Nanobody edits at a helical surface of DNA gyrase subunit A

The starting nanobody covered a largely helical surface of DNA gyrase subunit A from Nocardioides sp. 616, where aliphatic side chains lay among acidic and basic ones. All structures and outcomes were computed, so each change in binding is a prediction and not a measurement.

Target sequence, possibly a single domain: MRDRDSEISASAQLQLARDELLVVEAVEAAASNAHGVLDVLLTSSDAESAVEALQEQFGLTQIQAHVVMDMQFRRVTQIERRKFRERCEALIERIRDIEAQTHRS

Starting nanobody: QVQLVETGGGLVQPGGSLRLSCTASGFTLKYFSVTWYRQAPGKQRELVAVIFGLSGDTNYTDSVRGRFTISRDNTKNMVYLQMNSLKPEDTAVYYCNVPSLDSWGQGTQVTVSS

Here is the predicted structure of the unmutated complex.
């Protein structure tokens, strides 16, 4: 059976994977340095200044800083951190696979 | 708590239109890519449309391109799927999904039948 109806273009698949990685990387990084993230939040006067501080202190994009601000606290548990790390690795590999496919065609 | 809720499904005649809504709670939707998937009985779940969080660009599978439009209303924290020129082949349960959070709604049934 052809699986034609389940696919969007390779460029769209690549963009989706890259967008997903940007978010998942931010969550993984923040969860892996939860003490540092929390310290920034506790010393900030409001959410807007916390977003700016996260960008400066952790090298996050504005979008990633907002992702971290909205992150559920449960993401800092050991099993959740491992899930996000594994997901980062899987996304990196998927991006490489998609890129290899586009060079062949 | 992160939740997605789909609404707007129903029974419609071939050639008709429906608008599905996906309401997000527990997170700010505008930063995330959102996808619509559908699953017909006995078939694999298939991607239908995507709206990208970083660029706001959209993309569609070939079977719906030109008939379906995905859009986002960030002030309401919602994503929509406008479905025009519906065919019996579009009959399925439709799900919205945020892949980066592995978050899915419960689905809404769309039935296209005379």
């Amino acid at each position: 059976m052809r699986d034609r109806d389940s696919e969007i273009s390779a460029s769209a698949q690549l963009q989706l994977a890259r967008d997903e990685l940007l978010v998942v990387e931010a969550v993984e990084a923040a969860a892996s340095n939860a003490h540092g993230v929390l310290d920034v939040l506790l010393t900030s006067s409001d959410a807007e200044s916390a977003v700016e501080a996260l960008q400066e202190q952790f090298g996050l994009t504005q979008i990633q800083a907002h992702v971290v601000m909205d992150m559920q606290f449960r993401r800092v548990t050991q099993i959740e951190r491992r899930k996000f790390r594994e997901r980062c690795e899987a996304l990196i590999e998927r991006i490489r696979d998609i890129e290899a496919q586009t060079h062949r065609s | 708590q992160v939740q997605l809720v789909e609404t707007g499904g129903g029974l419609v005649q071939p050639g008709g239109s429906l608008r599905l809504s996906c309401t997000a709670s527990g997170f700010t939707l505008k930063y995330f890519s959102v996808t619509w998937y559908r699953q017909a009985p006995g078939k694999q779940r298939e991607l239908v449309a995507v709206i990208f969080g970083l660029s706001g660009d959209t993309n569609y599978t070939d079977s719906v391109r030109g008939r379906f439009t995905i859009s986002r209303d960030n002030t309401k924290n919602m994503v929509y799927l406008q479905m025009n020129s519906l065919k019996p082949e579009d009959t399925a349960v439709y799900y919205c999904n945020v892949p980066s959070l592995d978050s899915w709604g419960q689905g809404t049934q769309v039935t296209v039948s005379s």

Residues were numbered sequentially along each chain, not by an antibody scheme. In the binder's first binding loop, CDR1, Tyr31 and Phe32 together covered target Val23, Ile63, His66 and Val67. CDR2 lay along the target helix from Ala12 to Leu22, and CDR3 met target Glu20 and Arg87. Each design was made from and compared with the baseline, the best design up to that point.

1. The CDR1 edits p.Tyr31Trp + p.Ser33Lys were expected to reduce affinity sharply. In the baseline, Tyr31 had rested against target Ile63 and His66, hydrogen-bonding to the latter, and Ser33 had hydrogen-bonded to target Asp19. The edited binder could not be placed reliably. Both replacements were larger and may have crowded the interface, but their effects could not be separated.

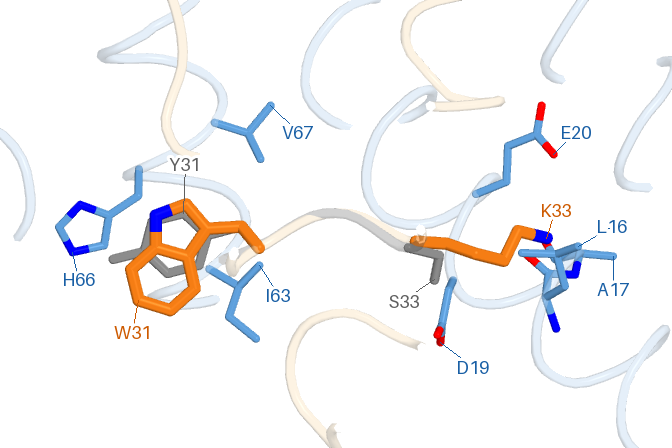
The p.Tyr31Trp + p.Ser33Lys design is laid onto the earlier pose near target Asp19, Glu20, Ile63 and His66, with old side chains gray, new ones orange and target residues blue. These views use one predicted model apiece and draw its polar contacts as dashes; only those that persist from model to model count as bonds in the text.

2. In CDR2, p.Ser55His + p.Asp57Leu greatly reduced predicted affinity. Ser55 had formed a hydrogen bond with target Gln15, which Asp57 only grazed. No dependable model of the new complex emerged, leaving it unclear whether the bulkier histidine or the exchange of a charge for a hydrophobic group mattered more.

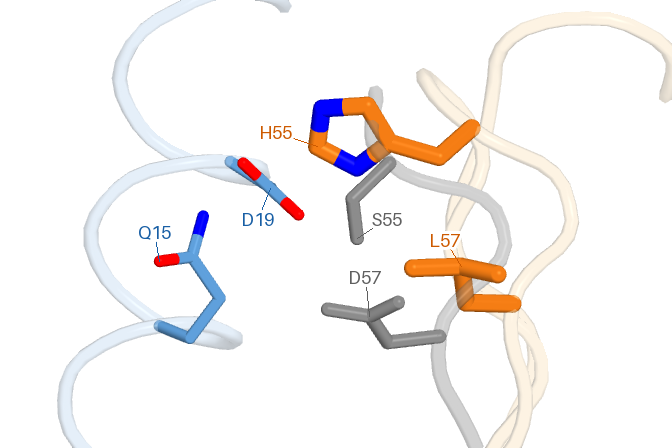
The edits p.Ser55His + p.Asp57Leu are shown with target Gln15 and Asp19.

3. On its own, p.Ser33Tyr in CDR1 was expected to reduce affinity markedly. The small serine had hydrogen-bonded to target Asp19, whereas the tyrosine design had no trustworthy binding geometry. Tyrosine also has a hydroxyl, but carries it beyond a large ring for which this site probably lacked room.

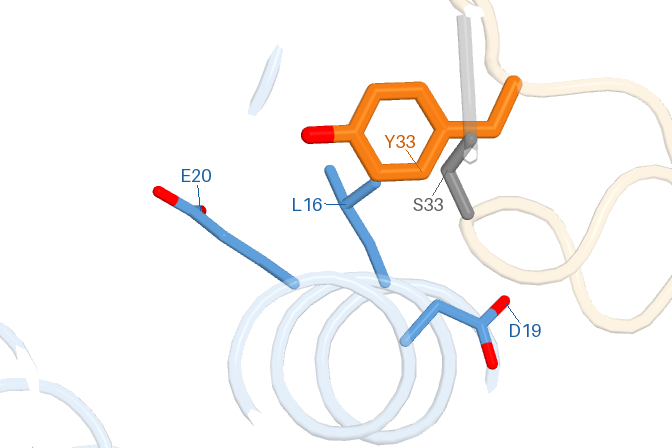
Target Leu16, Asp19 and Glu20 are drawn around p.Ser33Tyr.

4. With p.Thr35Arg, at the end of CDR1, modelled affinity fell steeply. Threonine had made only glancing contact with target Leu16, and the arginine's position remained uncertain. A long, charged side chain may have been hard to accommodate beside that hydrophobic residue.

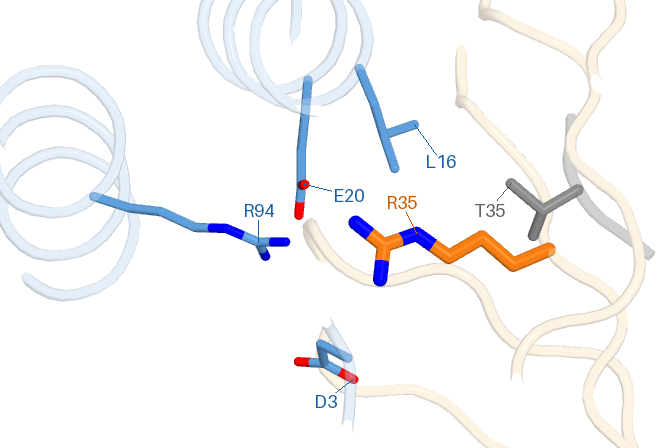
The edit p.Thr35Arg appears with target Asp3, Leu16, Glu20 and Arg94.

5. The CDR3 edit p.Ser100Arg was expected to reduce affinity substantially. Ser100 had sat against target Glu20 and Val23, with its backbone hydrogen-bonded to target Arg87. Arginine could in principle pair with the glutamate, but no reliable complex was obtained. Its bulk, or repulsion from Arg87, offered a possible explanation.

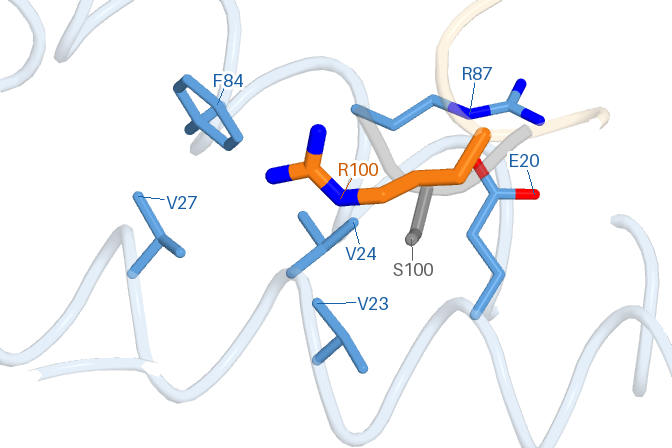
The site of p.Ser100Arg is shown with target Glu20, Val23, Phe84 and Arg87.

6. Introducing p.Phe52Thr into CDR2 reduced predicted affinity. The phenyl ring had lain across target Ala12, Gln15 and Leu16, and the threonine design could not be positioned with confidence. The short, branched side chain perhaps gave up that packing without reaching another partner.

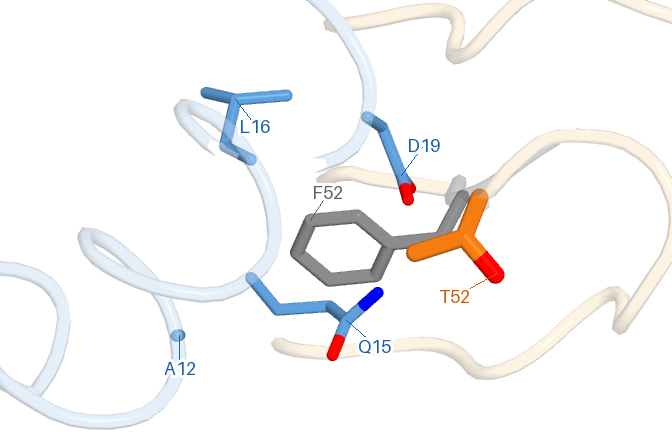
The edit p.Phe52Thr is shown beside target Ala12, Gln15, Leu16 and Asp19.

7. The CDR1 edit p.Phe32Met was expected to leave affinity essentially unchanged. Phenylalanine had touched target Val23 and Val67, while methionine kept only Val23. Binder Val2 also lost contact with target Gln72. A flexible hydrophobic side chain seemed an adequate substitute for the ring, but it brought no advantage, and the starting nanobody remained the baseline.

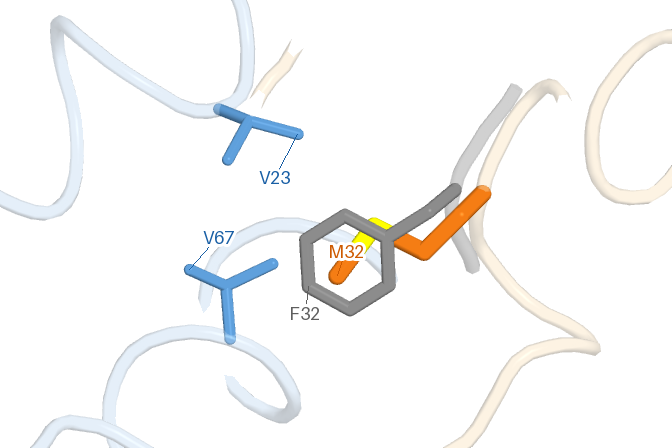
Target Val23 and Val67 are drawn with p.Phe32Met.

8. Together, p.Phe27His + p.Phe52Leu, in CDR1 and CDR2, were expected to enhance affinity greatly, and both entered the baseline. Phe27 had lacked a stable partner, but His27 hydrogen-bonded to target Arg74 and Arg75 and lay against Arg74. Unlike a phenyl ring, histidine has nitrogens that can donate or accept hydrogen bonds, which plausibly suited this polar patch. Leu52 kept the packing against target Gln15 and Leu16 and exchanged Ala12 for Asp19. The binder also shifted: its Gly26 backbone bonded to target Gln72, its Lys30 formed a salt bridge with target Asp70, and its Tyr31 reached target Val23. Hydrogen bonds from binder Thr28 to target Asp70 and from binder Tyr31 to target His66 disappeared, as did the contact of binder Val2 with target Gln72. This comparison could not assign the gain to either edit.

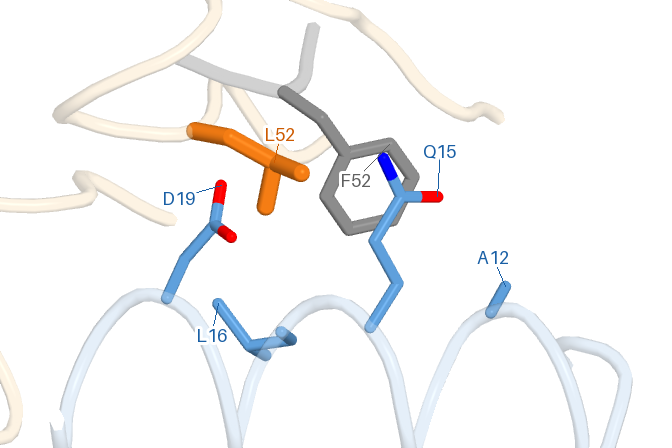
The edit p.Phe52Leu is shown with target Ala12, Gln15, Leu16 and Asp19.

9. Combining p.Ser33Asp + p.Asn59Met brought a large reduction in expected affinity. In the shifted baseline, Ser33 of CDR1 had only brushed target Leu16 and Glu20, while Asn59 of CDR2 had rested on target Ala12. The new complex was too uncertain to interpret. Aspartate may have been repelled by target Asp19 and Glu20, although the methionine could also have contributed.

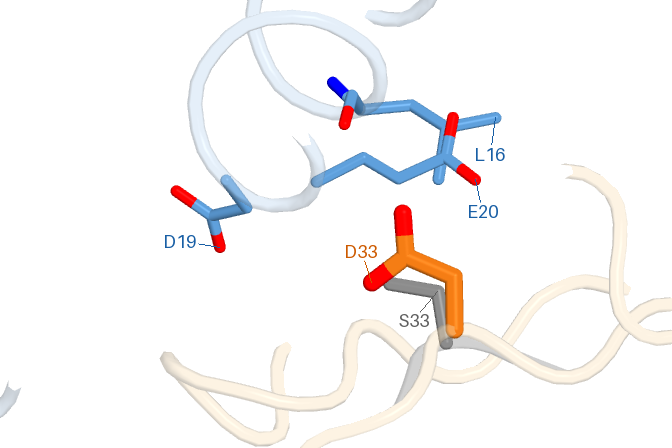
The edit p.Ser33Asp is laid onto the earlier pose beside target Leu16, Asp19 and Glu20.

10. In CDR3, p.Pro99Glu was expected to enhance affinity and was carried forward. Proline had leaned on target Glu20, whereas glutamate lay along target Arg87 and formed a salt bridge with it. Binder Ser33 gained packing against target Glu20, while binder Ser100 lost a backbone hydrogen bond to that residue and binder Tyr31 left target His66. The new charge pair apparently outweighed these losses.

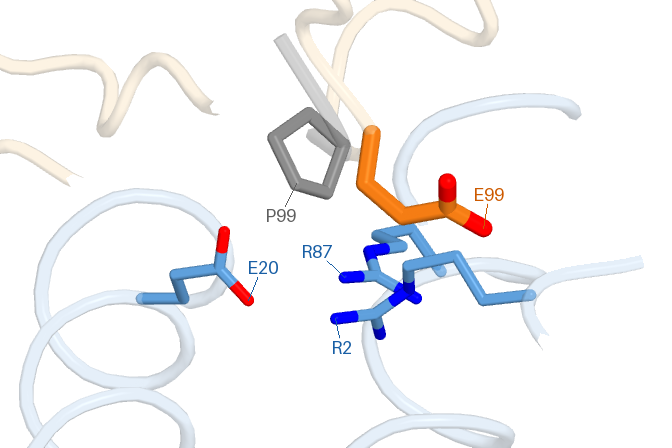
Target Arg2, Glu20 and Arg87 are shown around p.Pro99Glu.

11. Predicted affinity for the CDR1 pair p.His27Thr + p.Ser33Tyr was far below that of the baseline. His27 had hydrogen-bonded to target Arg74 and Arg75, and Ser33 had fitted against target Glu20. Neither replacement could be located reliably. Tyrosine had been unfavorable by itself in design 3, so the result said little about threonine.

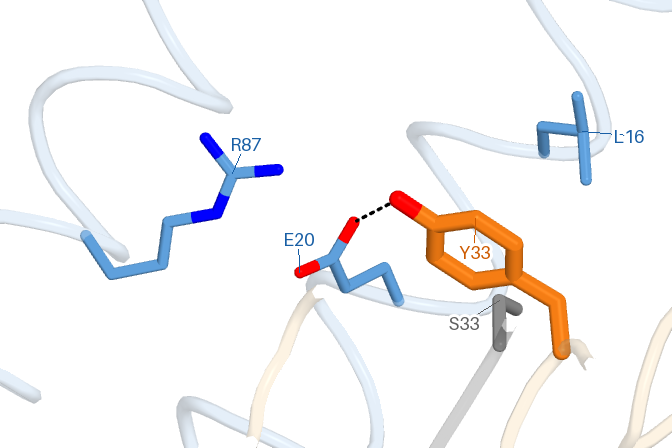
The edit p.Ser33Tyr appears with target Leu16, Glu20 and Arg87.

12. At the same positions, p.His27Gln + p.Ser33Leu was expected to reduce affinity severely. Without a credible bound arrangement, it was unknown whether glutamine could preserve histidine's bonds to target Arg74 and Arg75. Leucine put a larger, nonpolar group where serine had met target Glu20, a plausible mismatch that the paired edits did not isolate.

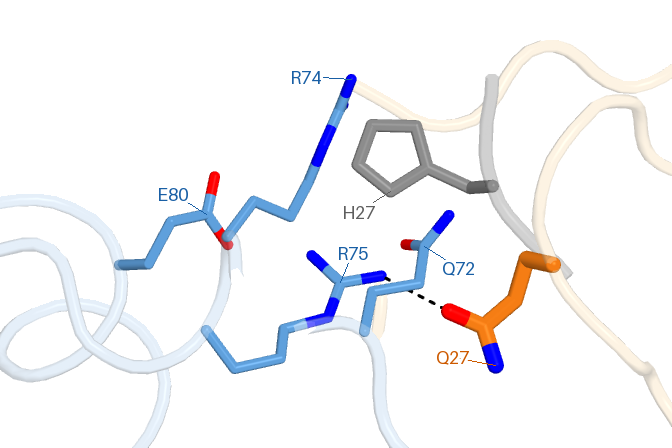
The edit p.His27Gln is shown with target Gln72, Arg74, Arg75 and Glu80.

13. The CDR2 edit p.Ser55Lys strongly reduced modelled affinity. Serine had been in marginal contact with target Asp19, and lysine found no lasting partner despite its complementary charge. The binder moved, losing the backbone bonds from its Gly26 to target Gln72 and Arg74 and the packing of its His27 against Arg74. Binder Asn59 regained target Ala12, and binder Glu99 gained a backbone bond to target Arg87 but approached the like-charged target Glu20. The penalty may therefore have arisen well away from the edit.

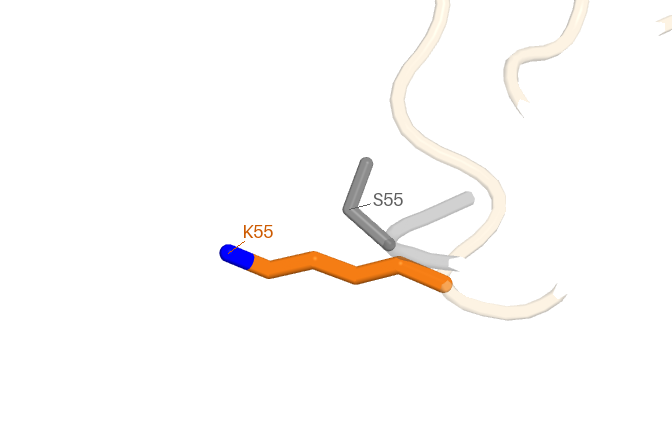
The edit p.Ser55Lys is shown with the old binder laid onto the new pose and no target residue near enough to draw.

14. For p.Tyr31Asp in CDR1, a large reduction in affinity was expected. Tyr31 had covered target Val23, Val67 and Asp70 and hydrogen-bonded to Asp70. The aspartate design yielded no convincing placement. The edit probably both removed a ring suited to the valines and brought a negative charge near a target carboxylate.

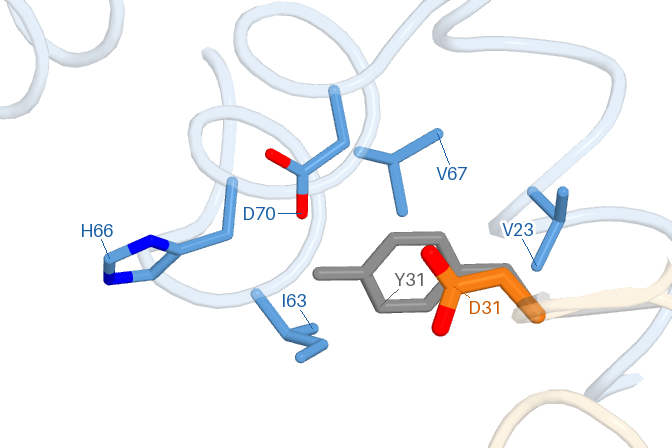
The p.Tyr31Asp design is laid onto the earlier pose with target Val23, Ile63, His66, Val67 and Asp70.

15. The CDR3 edit p.Leu101Asp was expected to reduce affinity considerably. Leucine had made hydrophobic contact with target Phe84, and the contacts of aspartate could not be established. A carboxylate is costly to remove from water and was likely a poor partner for that aromatic ring.

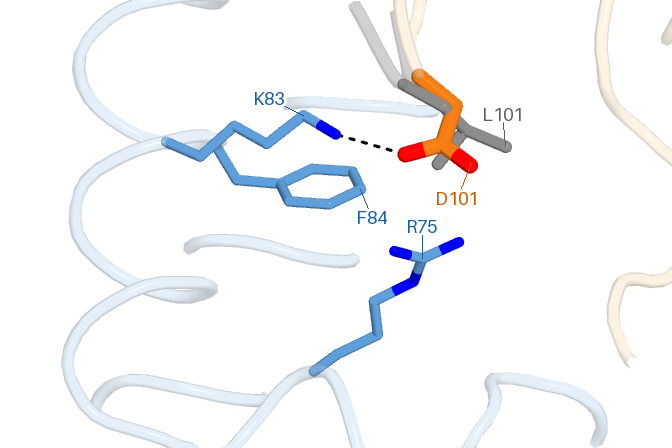
Target Arg75, Lys83 and Phe84 are drawn near p.Leu101Asp.

16. With p.Leu52Asn in CDR2, predicted affinity was greatly enhanced, and this design became the baseline. Leucine had packed against target Gln15, Leu16 and Asp19. Asparagine kept the last two contacts and added a hydrogen bond to Asp19. Binder Ser33 exchanged packing against target Glu20 for side-chain and backbone hydrogen bonds to it, and binder Leu54 gained contact with target Ile63. An amide of roughly leucine's size seemed to preserve the fit while supplying a donor to this acidic stretch of helix.

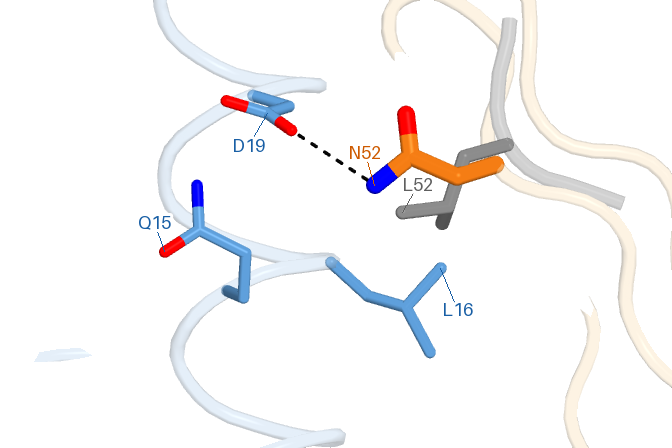
The edit p.Leu52Asn is shown with target Gln15, Leu16 and Asp19.

17. After p.Asp102Gln in CDR3, expected affinity stayed about the same, and the edit was not kept. Aspartate had made no persistent target contact, whereas glutamine rested against target Lys83. Binder Thr61 lost its packing against target Glu7, and binder Glu99 lost a salt bridge to target Arg94. These changes may have offset one another or simply mattered little.

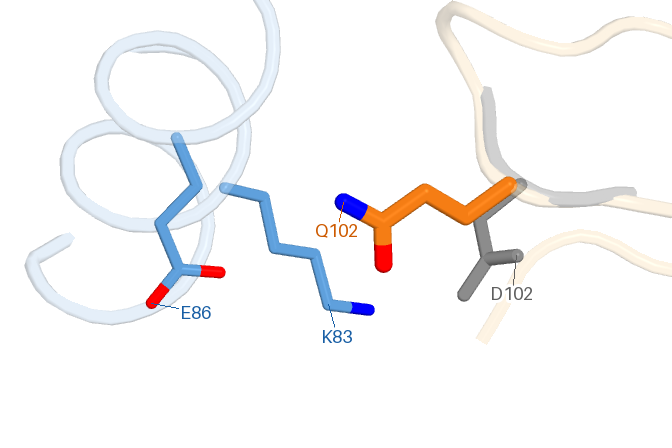
Target Lys83 and Glu86 are shown beside p.Asp102Gln.

18. The CDR2 edit p.Asn52Arg was expected to reduce affinity sharply. Arginine touched target Gln15 and formed a salt bridge with target Asp19, replacing asparagine's hydrogen bond and its packing against Leu16 and Asp19. In CDR3, Leu101 gained contact with target Phe84, but Glu99 lost its packing against target Arg87 and its bridge to target Arg94, and Ser100 no longer packed against target Glu20. The longer side chain apparently disturbed the wider fit more than its charge pair could repay.

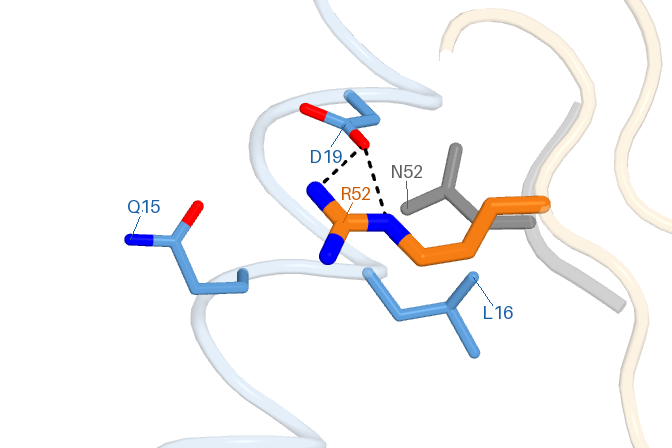
The edit p.Asn52Arg appears with target Gln15, Leu16 and Asp19.

19. Restoring the original CDR1 residue through p.His27Phe reduced predicted affinity, so histidine was retained. Phenylalanine only skimmed target Gln72 and Arg75, without histidine's hydrogen bonds to Arg74 and Arg75. New packing of binder Tyr31 against target His66 and binder Leu101 against target Phe84 did not compensate. This single edit supported a contribution from His27 itself, probably through its polar ring.

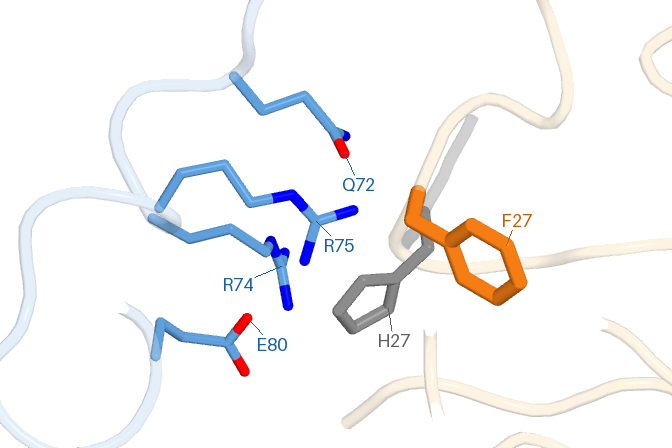
The edit p.His27Phe is shown with target Gln72, Arg74, Arg75 and Glu80.

Design 16 was the best overall. It differed from the starting nanobody by p.Phe27His + p.Phe52Asn + p.Pro99Glu, which together were expected to enhance affinity greatly.

Final nanobody: QVQLVETGGGLVQPGGSLRLSCTASGHTLKYFSVTWYRQAPGKQRELVAVINGLSGDTNYTDSVRGRFTISRDNTKNMVYLQMNSLKPEDTAVYYCNVESLDSWGQGTQVTVSS

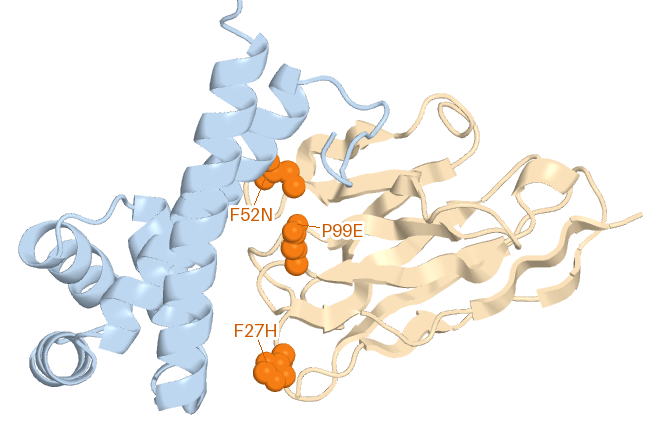
The whole final complex is shown with the target pale blue, the binder pale orange and the altered side chains His27, Asn52 and Glu99 as orange spheres.

Overall, the predictions favored a binder that covered the target's hydrophobic patches and met the surrounding charges with polar groups of suitable size. The preferred polar residues were histidine at binder position 27 for target Arg74 and Arg75, a compact amide at 52 for target Asp19, and glutamate at 99 for target Arg87. Small serines at 33 and 100 bonded to target Glu20, and binder Lys30, which was never varied, paired with target Asp70. Hydrophobic cover came from binder Tyr31, Phe32 and Leu54 around target Val23, with methionine tolerated at 32.

The predictions disfavored aspartate in place of binder Tyr31 or Leu101, tyrosine at 33, threonine at 52, and long basic side chains at 35, 52, 55 or 100, even with target acids nearby. Every other enlargement of Ser33 also fared poorly, although only in paired edits, so the computed results supported keeping that position small.